# A minibinder against a DUF427 domain-containing protein

The surface that the binder covered ran from the edge of the target's first strand, past the end of its chain, and across to a group of neighbouring loops. The target was a DUF427 domain-containing protein from leotiomyceta, and the binder was a largely helical minibinder of 92 residues. All structures and outcomes here came from a computational model and remain unverified predictions.

Target sequence: MPHVTATFNGKVIAEAEKWEYVEGNIYFPPDSVDQSVLSKSRLTTSCPWKGMASYYNINVDGKEAQDAAWYYPEPLTDKAAPIKDHVAFCR

Starting binder: GPSEVDLDGYTPVDAFAQHVRSMMVQDEGEDRREFDRAIRDFRDGRIDLDELLEIATRLMERAVDRIGEEFYEQFLDYLEYFRELYLAYLRQ

Modelled complex:
Amino acid sequence: MPHVTATFNGKVIAEAEKWEYVEGNIYFPPDSVDQSVLSKSRLTTSCPWKGMASYYNINVDGKEAQDAAWYYPEPLTDKAAPIKDHVAFCR
Amino acid sequence: GPSEVDLDGYTPVDAFAQHVRSMMVQDEGEDRREFDRAIRDFRDGRIDLDELLEIATRLMERAVDRIGEEFYEQFLDYLEYFRELYLAYLRQ
């Protein structure tokens, strides 16, 4: 599989050799994400087939992207099971 | 390329667009295309925030039989959250 990366403010914040691709978004395994730049947001949203998404804010060197990452801790359907706890980044 | 995600230039409308798309049937139907056009128009300044949210609401109203009443009500709550977030973002 191709190597995938996510970057923000000059820093690689996620990097993976294996990943999921759902609805045009790369879903990074949780162990491939730099957790030190993430903080939990209060935001949750609901998708009818993926379930409830929880969101992170990203902060790198004082620059913040609010609600810019999300994951599904409890996928609602079997089709969504592969992305459990995987992190997707906007844009 | 599709293997790289660059979050420079991210704004809260990007997360909004992602969430609304996730409630729609993927790759099919005029509603997805209408929404994508509305997002482009909003980013280009051709419509304002109120117009964008009105379009999104209308599209989700058409989807209520498929997504269910509970998810539609949660979407309306999310719209209020997003409106306040985006207005605050503009004031920074």

At the start, binder residues S3, V5 and L7 paired backbone to backbone with target T5 and T7. The binder's first helix reached target N25, T45 and W70, and its fourth lay along target L43 to P48. Each mutant was made from the best design so far, called the incumbent, and compared with it. All mutations were in the binder.

## Y10F

Binder Y10, in a loop, rested against target A65, Q66, A68 and C90 and hydrogen-bonded to the Q66 backbone. Y10F moved predicted binding in neither direction and was not kept. Phenylalanine lost the hydrogen bond but retained the packing, suggesting that the hydroxyl added little.

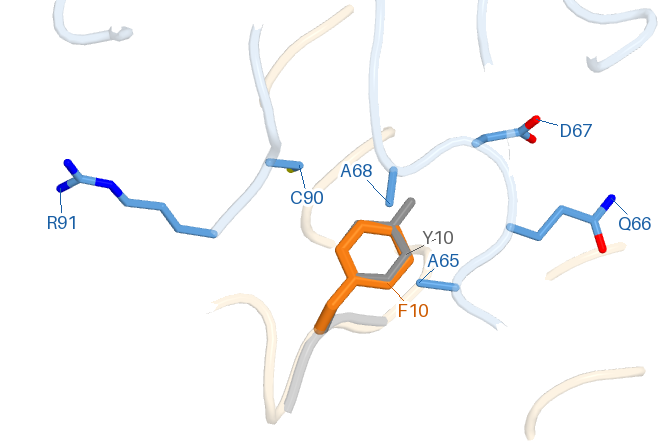
Y10F beside target A65, Q66, A68 and C90, with the old side chain gray, the new one orange and target residues blue. Here and below, any dashes link polar atoms that lie close in one sampled model; the description keeps to bonds found in a majority of the models.

## V5A and F71M

Binder V5, on the pairing strand, touched target A6, F89 and R91, while F71 in the fourth helix covered target S46, C47 and P48. The complex bearing both mutations was predicted to be looser than the incumbent's, and they were dropped. Alanine kept the strand pairing but lost target F89, and methionine reached only S46. Either loss of nonpolar packing could have been responsible.

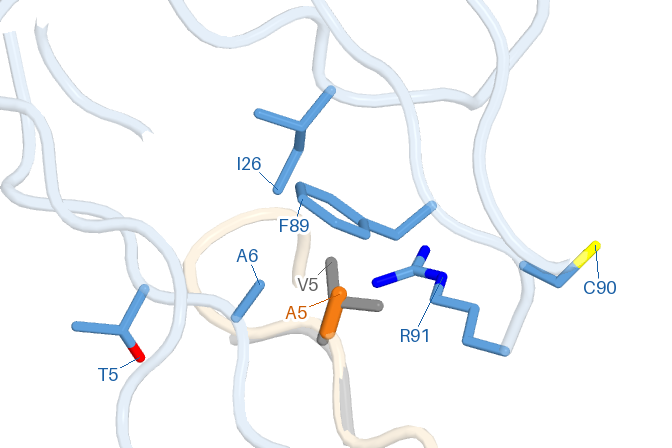
V5A near target A6, F89 and R91.

## S3Y and D14R

Binder S3 touched target V4 and paired with the T5 backbone, and D14 in the first helix only grazed target C90 and R91. Together the mutations appeared to leave predicted affinity higher, and this mutant became the incumbent.

Tyrosine added target P2 and W19 as neighbours. Arginine lay against target C90 and R91 and hydrogen-bonded to the C90 backbone, and binder P2 gained a backbone bond to R91. A long hydrogen-bond donor plausibly suited the target's chain end better than a short acid, although this mutant could not separate the two changes.

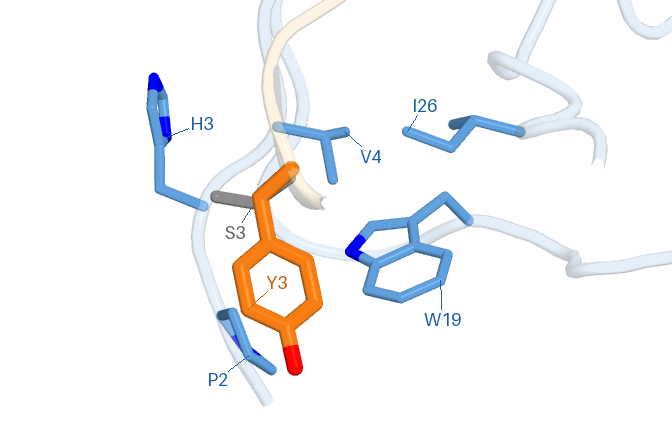
S3Y near target P2, V4 and W19.

## S22N and L85Q

Binder S22, in the first helix, had no lasting contact with the target, and L85 in the fourth leaned on target Q66. With both mutated, predicted binding went up, and the pair was carried forward.

Asparagine hydrogen-bonded to target Y55 and lay against W70, whereas glutamine made no persistent contact. The amide's extra reach made S22N the likelier contributor, though it was not tested alone. The gain came even as binder V5 lost target F89 and binder F71 lost target C47 and P48.

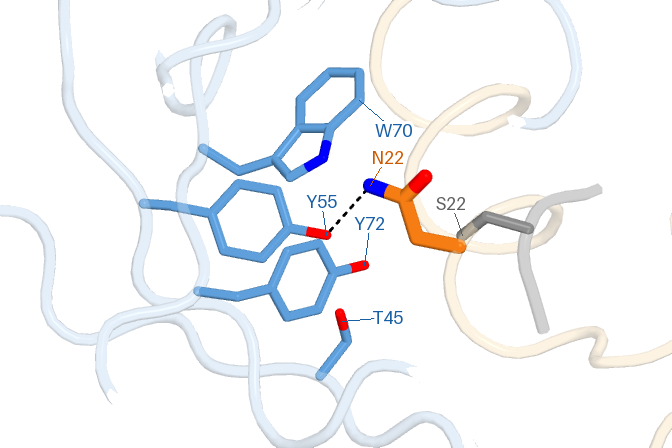
S22N near target Y55 and W70.

## Y3G

Binder Y3 lay against target P2, V4 and W19 and paired with the T5 backbone. The Y3G complex was predicted to be about as tight as the incumbent's, so tyrosine stayed. Glycine kept only the backbone pairing. The ring therefore seemed dispensable, pointing to D14R as the likelier source of the earlier gain.

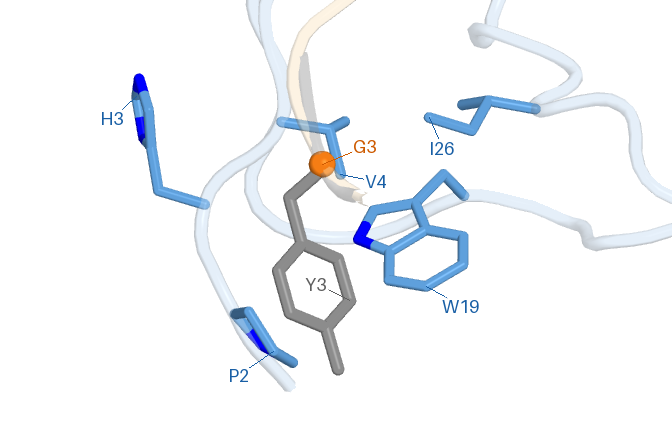
Y3G near target P2, V4 and W19.

## Q18L and M23R

In the first helix, binder Q18 hydrogen-bonded to target N25 and touched W70 and C90, while M23 rested on target T45. The two mutations left predicted affinity far lower and were discarded.

Leucine kept the packing but could not bond to target N25, and arginine found no stable partner. Binder Y10 and R14 also lost target C90. Removing an interfacial amide and putting a charge in place of methionine could each have been costly.

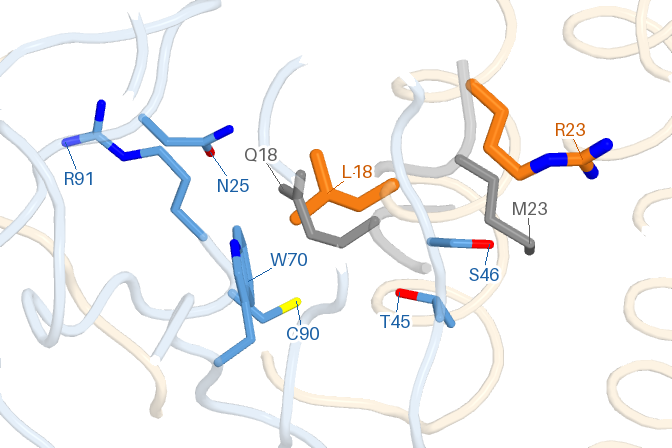
Q18L and M23R near target N25, T45, W70 and C90.

## Q74N

Binder Q74, in the fourth helix, had hydrogen-bonded to target S46 at the start but had no regular partner in the incumbent. Q74N moved predicted binding upward, giving a new incumbent.

Asparagine itself only brushed target S46. However, binder F71 regained target C47 and P48, and binder R21 bonded to the target R91 backbone. The shorter side chain may have let the helices settle more closely, but its own contacts did not explain the gain.

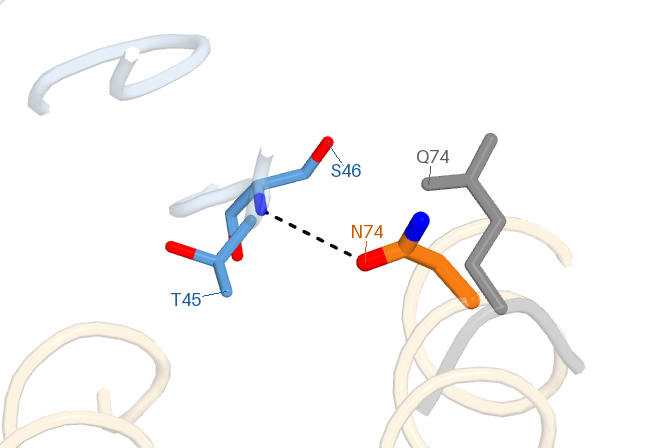
Q74N near target T45 and S46, with the old binder laid onto the new pose.

## D6N and R32F

Binder D6, on the strand, grazed target T7, and R32 in the second helix had no consistent target contact. The doubly mutated complex was predicted to be no different in strength, and the incumbent stood. Asparagine only skimmed target T7 and R91, and phenylalanine remained unengaged, so both positions seemed peripheral. Binder Y10 and R14 lost target C90 without evident cost.

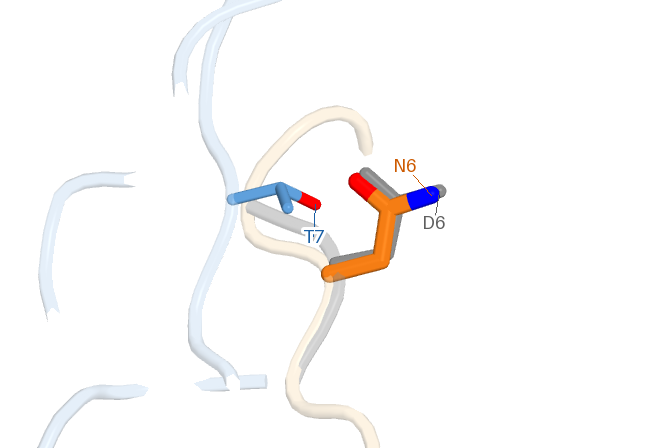
D6N near target T7.

## Y81W

Binder Y81, in the fourth helix, lay against target L43 and hydrogen-bonded to Q66 and D67. Y81W seemed to leave predicted affinity where it was and was not adopted. Tryptophan retained L43 without the hydrogen bonds, suggesting that a large ring against this leucine was sufficient.

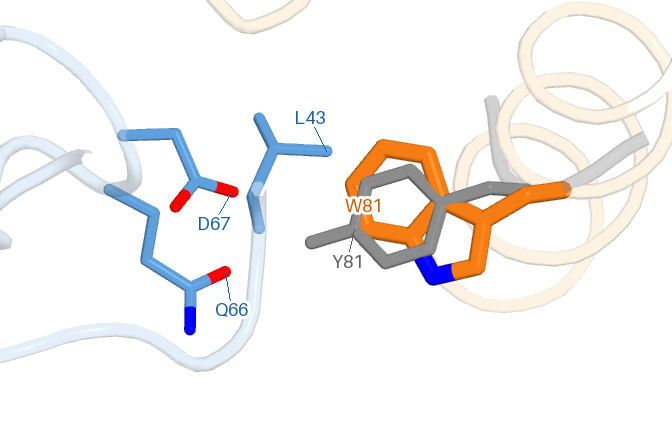
Y81W near target L43, Q66 and D67.

## Y3N

Binder Y3 still covered target P2, V4 and W19. Predicted binding showed no real shift with Y3N, and the incumbent remained. Asparagine kept target V4 and the T5 backbone pairing. As with glycine, the main chain appeared to supply what this position needed.

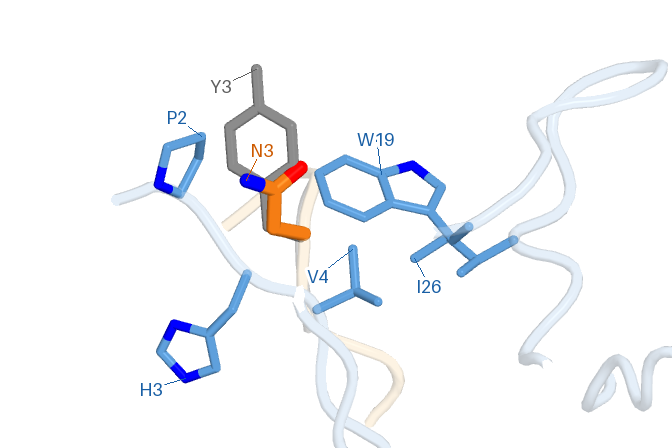
Y3N near target P2, V4 and W19.

## A15K

Binder A15, in the first helix, sat just within reach of target Q66, D67 and C90. The A15K complex was modelled as about as tight as the incumbent's, and alanine stayed. Lysine made the same marginal contacts and formed no salt bridge with target D67, so the nearby acid apparently offered it little.

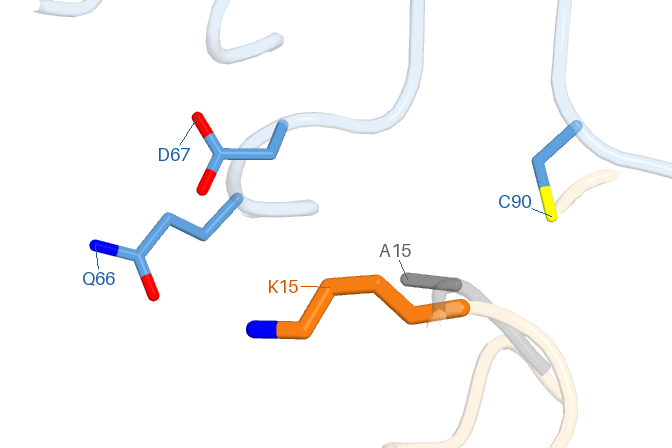
A15K near target Q66, D67 and C90.

## R14D and N22S

Binder R14 lay along target C90 and R91 and bonded to the C90 backbone. Binder N22 hydrogen-bonded to target Y55, made a backbone bond with K50 and touched W70. Returning both to their starting residues left predicted affinity far lower, so the incumbent was retained.

Aspartate only touched target C90, and serine made just glancing contacts around target S46 to K50 and Y72. Binder P2 and Q18 also lost their bonds to target R91. This supported the value of R14 and N22 as a pair, without showing the share of each.

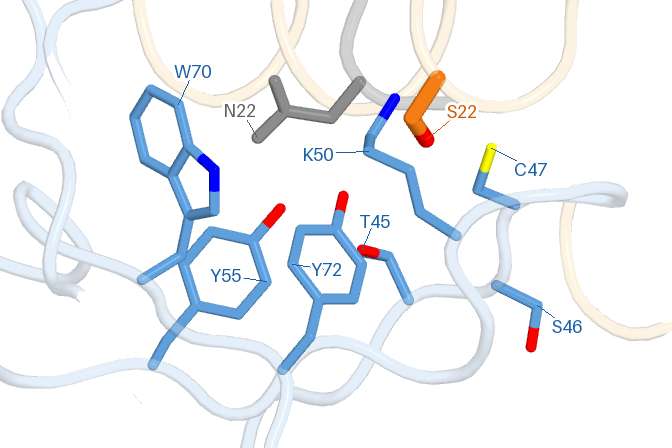
N22S near target K50, Y55 and W70.

## R21F and N22F

Binder R21, in the first helix, hydrogen-bonded to the target R91 backbone, while N22 engaged target K50, Y55 and W70. With phenylalanine at both positions, predicted binding fell sharply, and the mutant was set aside.

Binder F21 had no lasting contact, and F22 touched target E23 and W70 but made none of asparagine's hydrogen bonds. Binder H19 also lost target D67. This patch seemed to favor polar groups over aromatic bulk, although neither mutation was isolated.

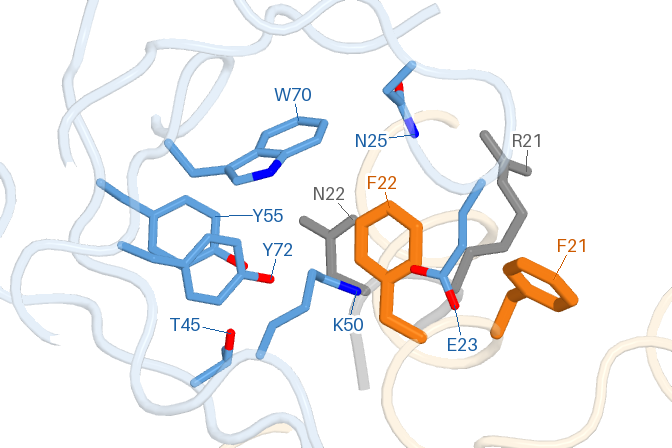
N22F and R21F near target E23, K50, Y55 and W70.

## Y3W and Y81K

Binder Y3 contacted target P2, V4 and W19, and Y81 contacted target L43, Q66 and D67. The complex with both mutations was predicted to be looser than the incumbent's, and neither was kept.

Tryptophan preserved the contacts at position 3, but lysine lost all those at 81, and binder Q18 lost its bonds to target N25 and R91. Since position 3 had tolerated very different residues, Y81K was the likelier cause, perhaps because it left target L43 less covered.

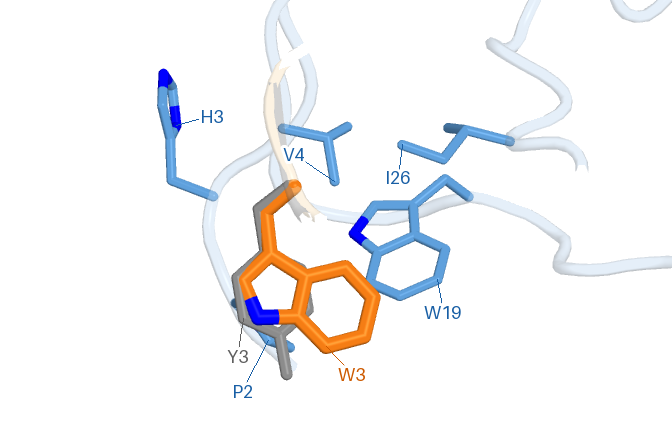
Y3W near target P2, V4 and W19.

## R32N

Binder R32 had no regular contact with the target. R32N appeared to leave predicted affinity unchanged and was not taken forward. Asparagine was equally unengaged, as phenylalanine had been. Binder R21 lost its bond to target R91, which suggested that this bond was not essential.

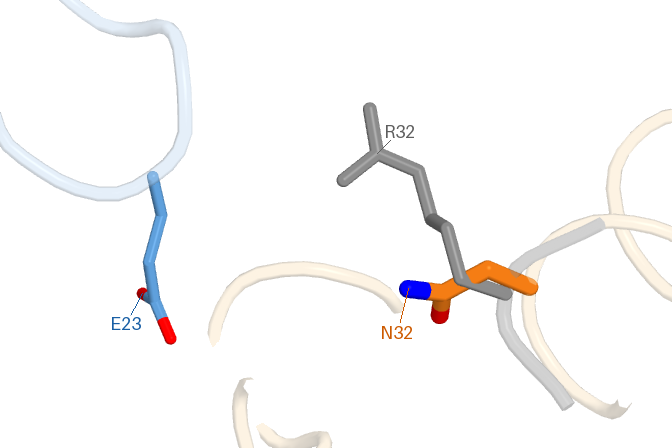
R32N with target E23.

## E4V

Binder E4, on the strand, made a backbone hydrogen bond with target R91. E4V shifted predicted binding neither up nor down, and glutamate stayed. Valine lost that bond and only grazed target T5 and R91, while binder V5 regained target F89. Either the changes balanced or both were minor.

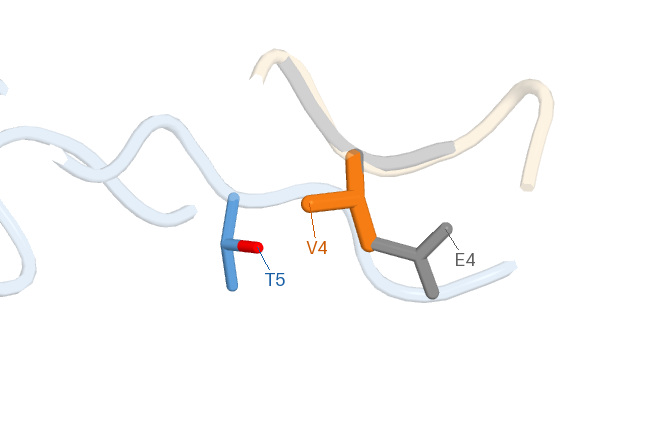
E4V near target T5.

## V5M and F71V

Binder V5 paired with target T5 and T7 and touched A6 and R91, while F71 covered target S46, C47 and P48. The resulting complex was predicted to be about as tight as the incumbent's, which remained in place.

Methionine reached further, to target I26, F28 and F89, and valine kept all of phenylalanine's partners. Binder R14 lost target C90, and binder D8 gained a salt bridge to target K63. Both sites seemed able to accept another nonpolar residue, although a gain at one could have masked a loss at the other.

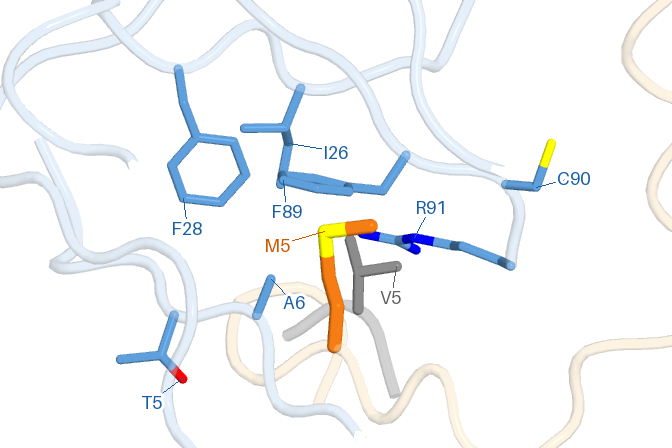
V5M near target A6, I26, F28 and F89.

## L7Y

Binder L7, just past the strand, paired with the target T7 backbone and nestled against F8 and F89. L7Y left predicted affinity lower and was not kept.

Tyrosine retained the pairing and target F89, but traded F8 for A6, C90 and R91. Binder P2 and E4 lost their backbone bonds to target R91. The larger ring probably crowded the target's chain end, so touching more residues did not mean a better fit.

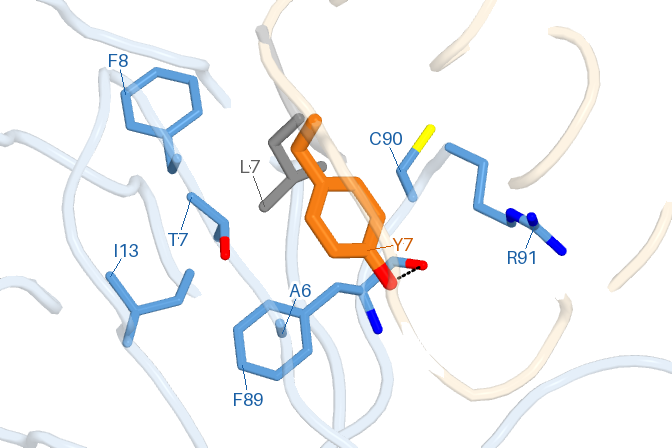
L7Y near target A6, F8, F89, C90 and R91.

## The final design

The best design overall was the Q74N mutant, which also carried S3Y, D14R, S22N and L85Q. It was predicted to bind far better than the starting binder, and its interface was modelled with confidence.

Final binder: GPYEVDLDGYTPVRAFAQHVRNMMVQDEGEDRREFDRAIRDFRDGRIDLDELLEIATRLMERAVDRIGEEFYENFLDYLEYFREQYLAYLRQ

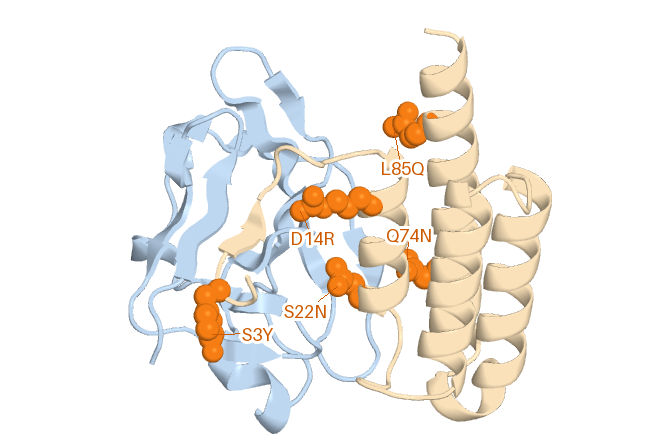
The whole final complex, with the target pale blue, the binder pale orange and side chains that differ from the start as orange spheres.

## What the target wanted from a binder

The predictions favored a binder strand paired with target T5 and T7, with valine or methionine at binder position 5 and leucine at 7 against target F8 and F89. Binder positions 3, 4, 6, 15 and 32 tolerated the substitutions tried without a predicted gain from further changes, as did position 10 when its ring was kept.

On the binder's first helix, the predictions favored hydrogen-bonding side chains: arginine at 14 by target C90 and R91, glutamine at 18 by target N25, and asparagine at 22 by target Y55 and W70. On the fourth helix, they favored asparagine over glutamine at 74, and were consistent with a nonpolar residue at 71 over target C47 and P48 and an aromatic at 81 against target L43.

The changes to avoid were tyrosine at binder position 7 and, on the evidence of paired mutations only, V5A with F71M, lysine at 81, and replacement of the first helix's polar contacts. Every large drop in predicted binding involved losing binder Q18 or N22 along with a second residue of that helix.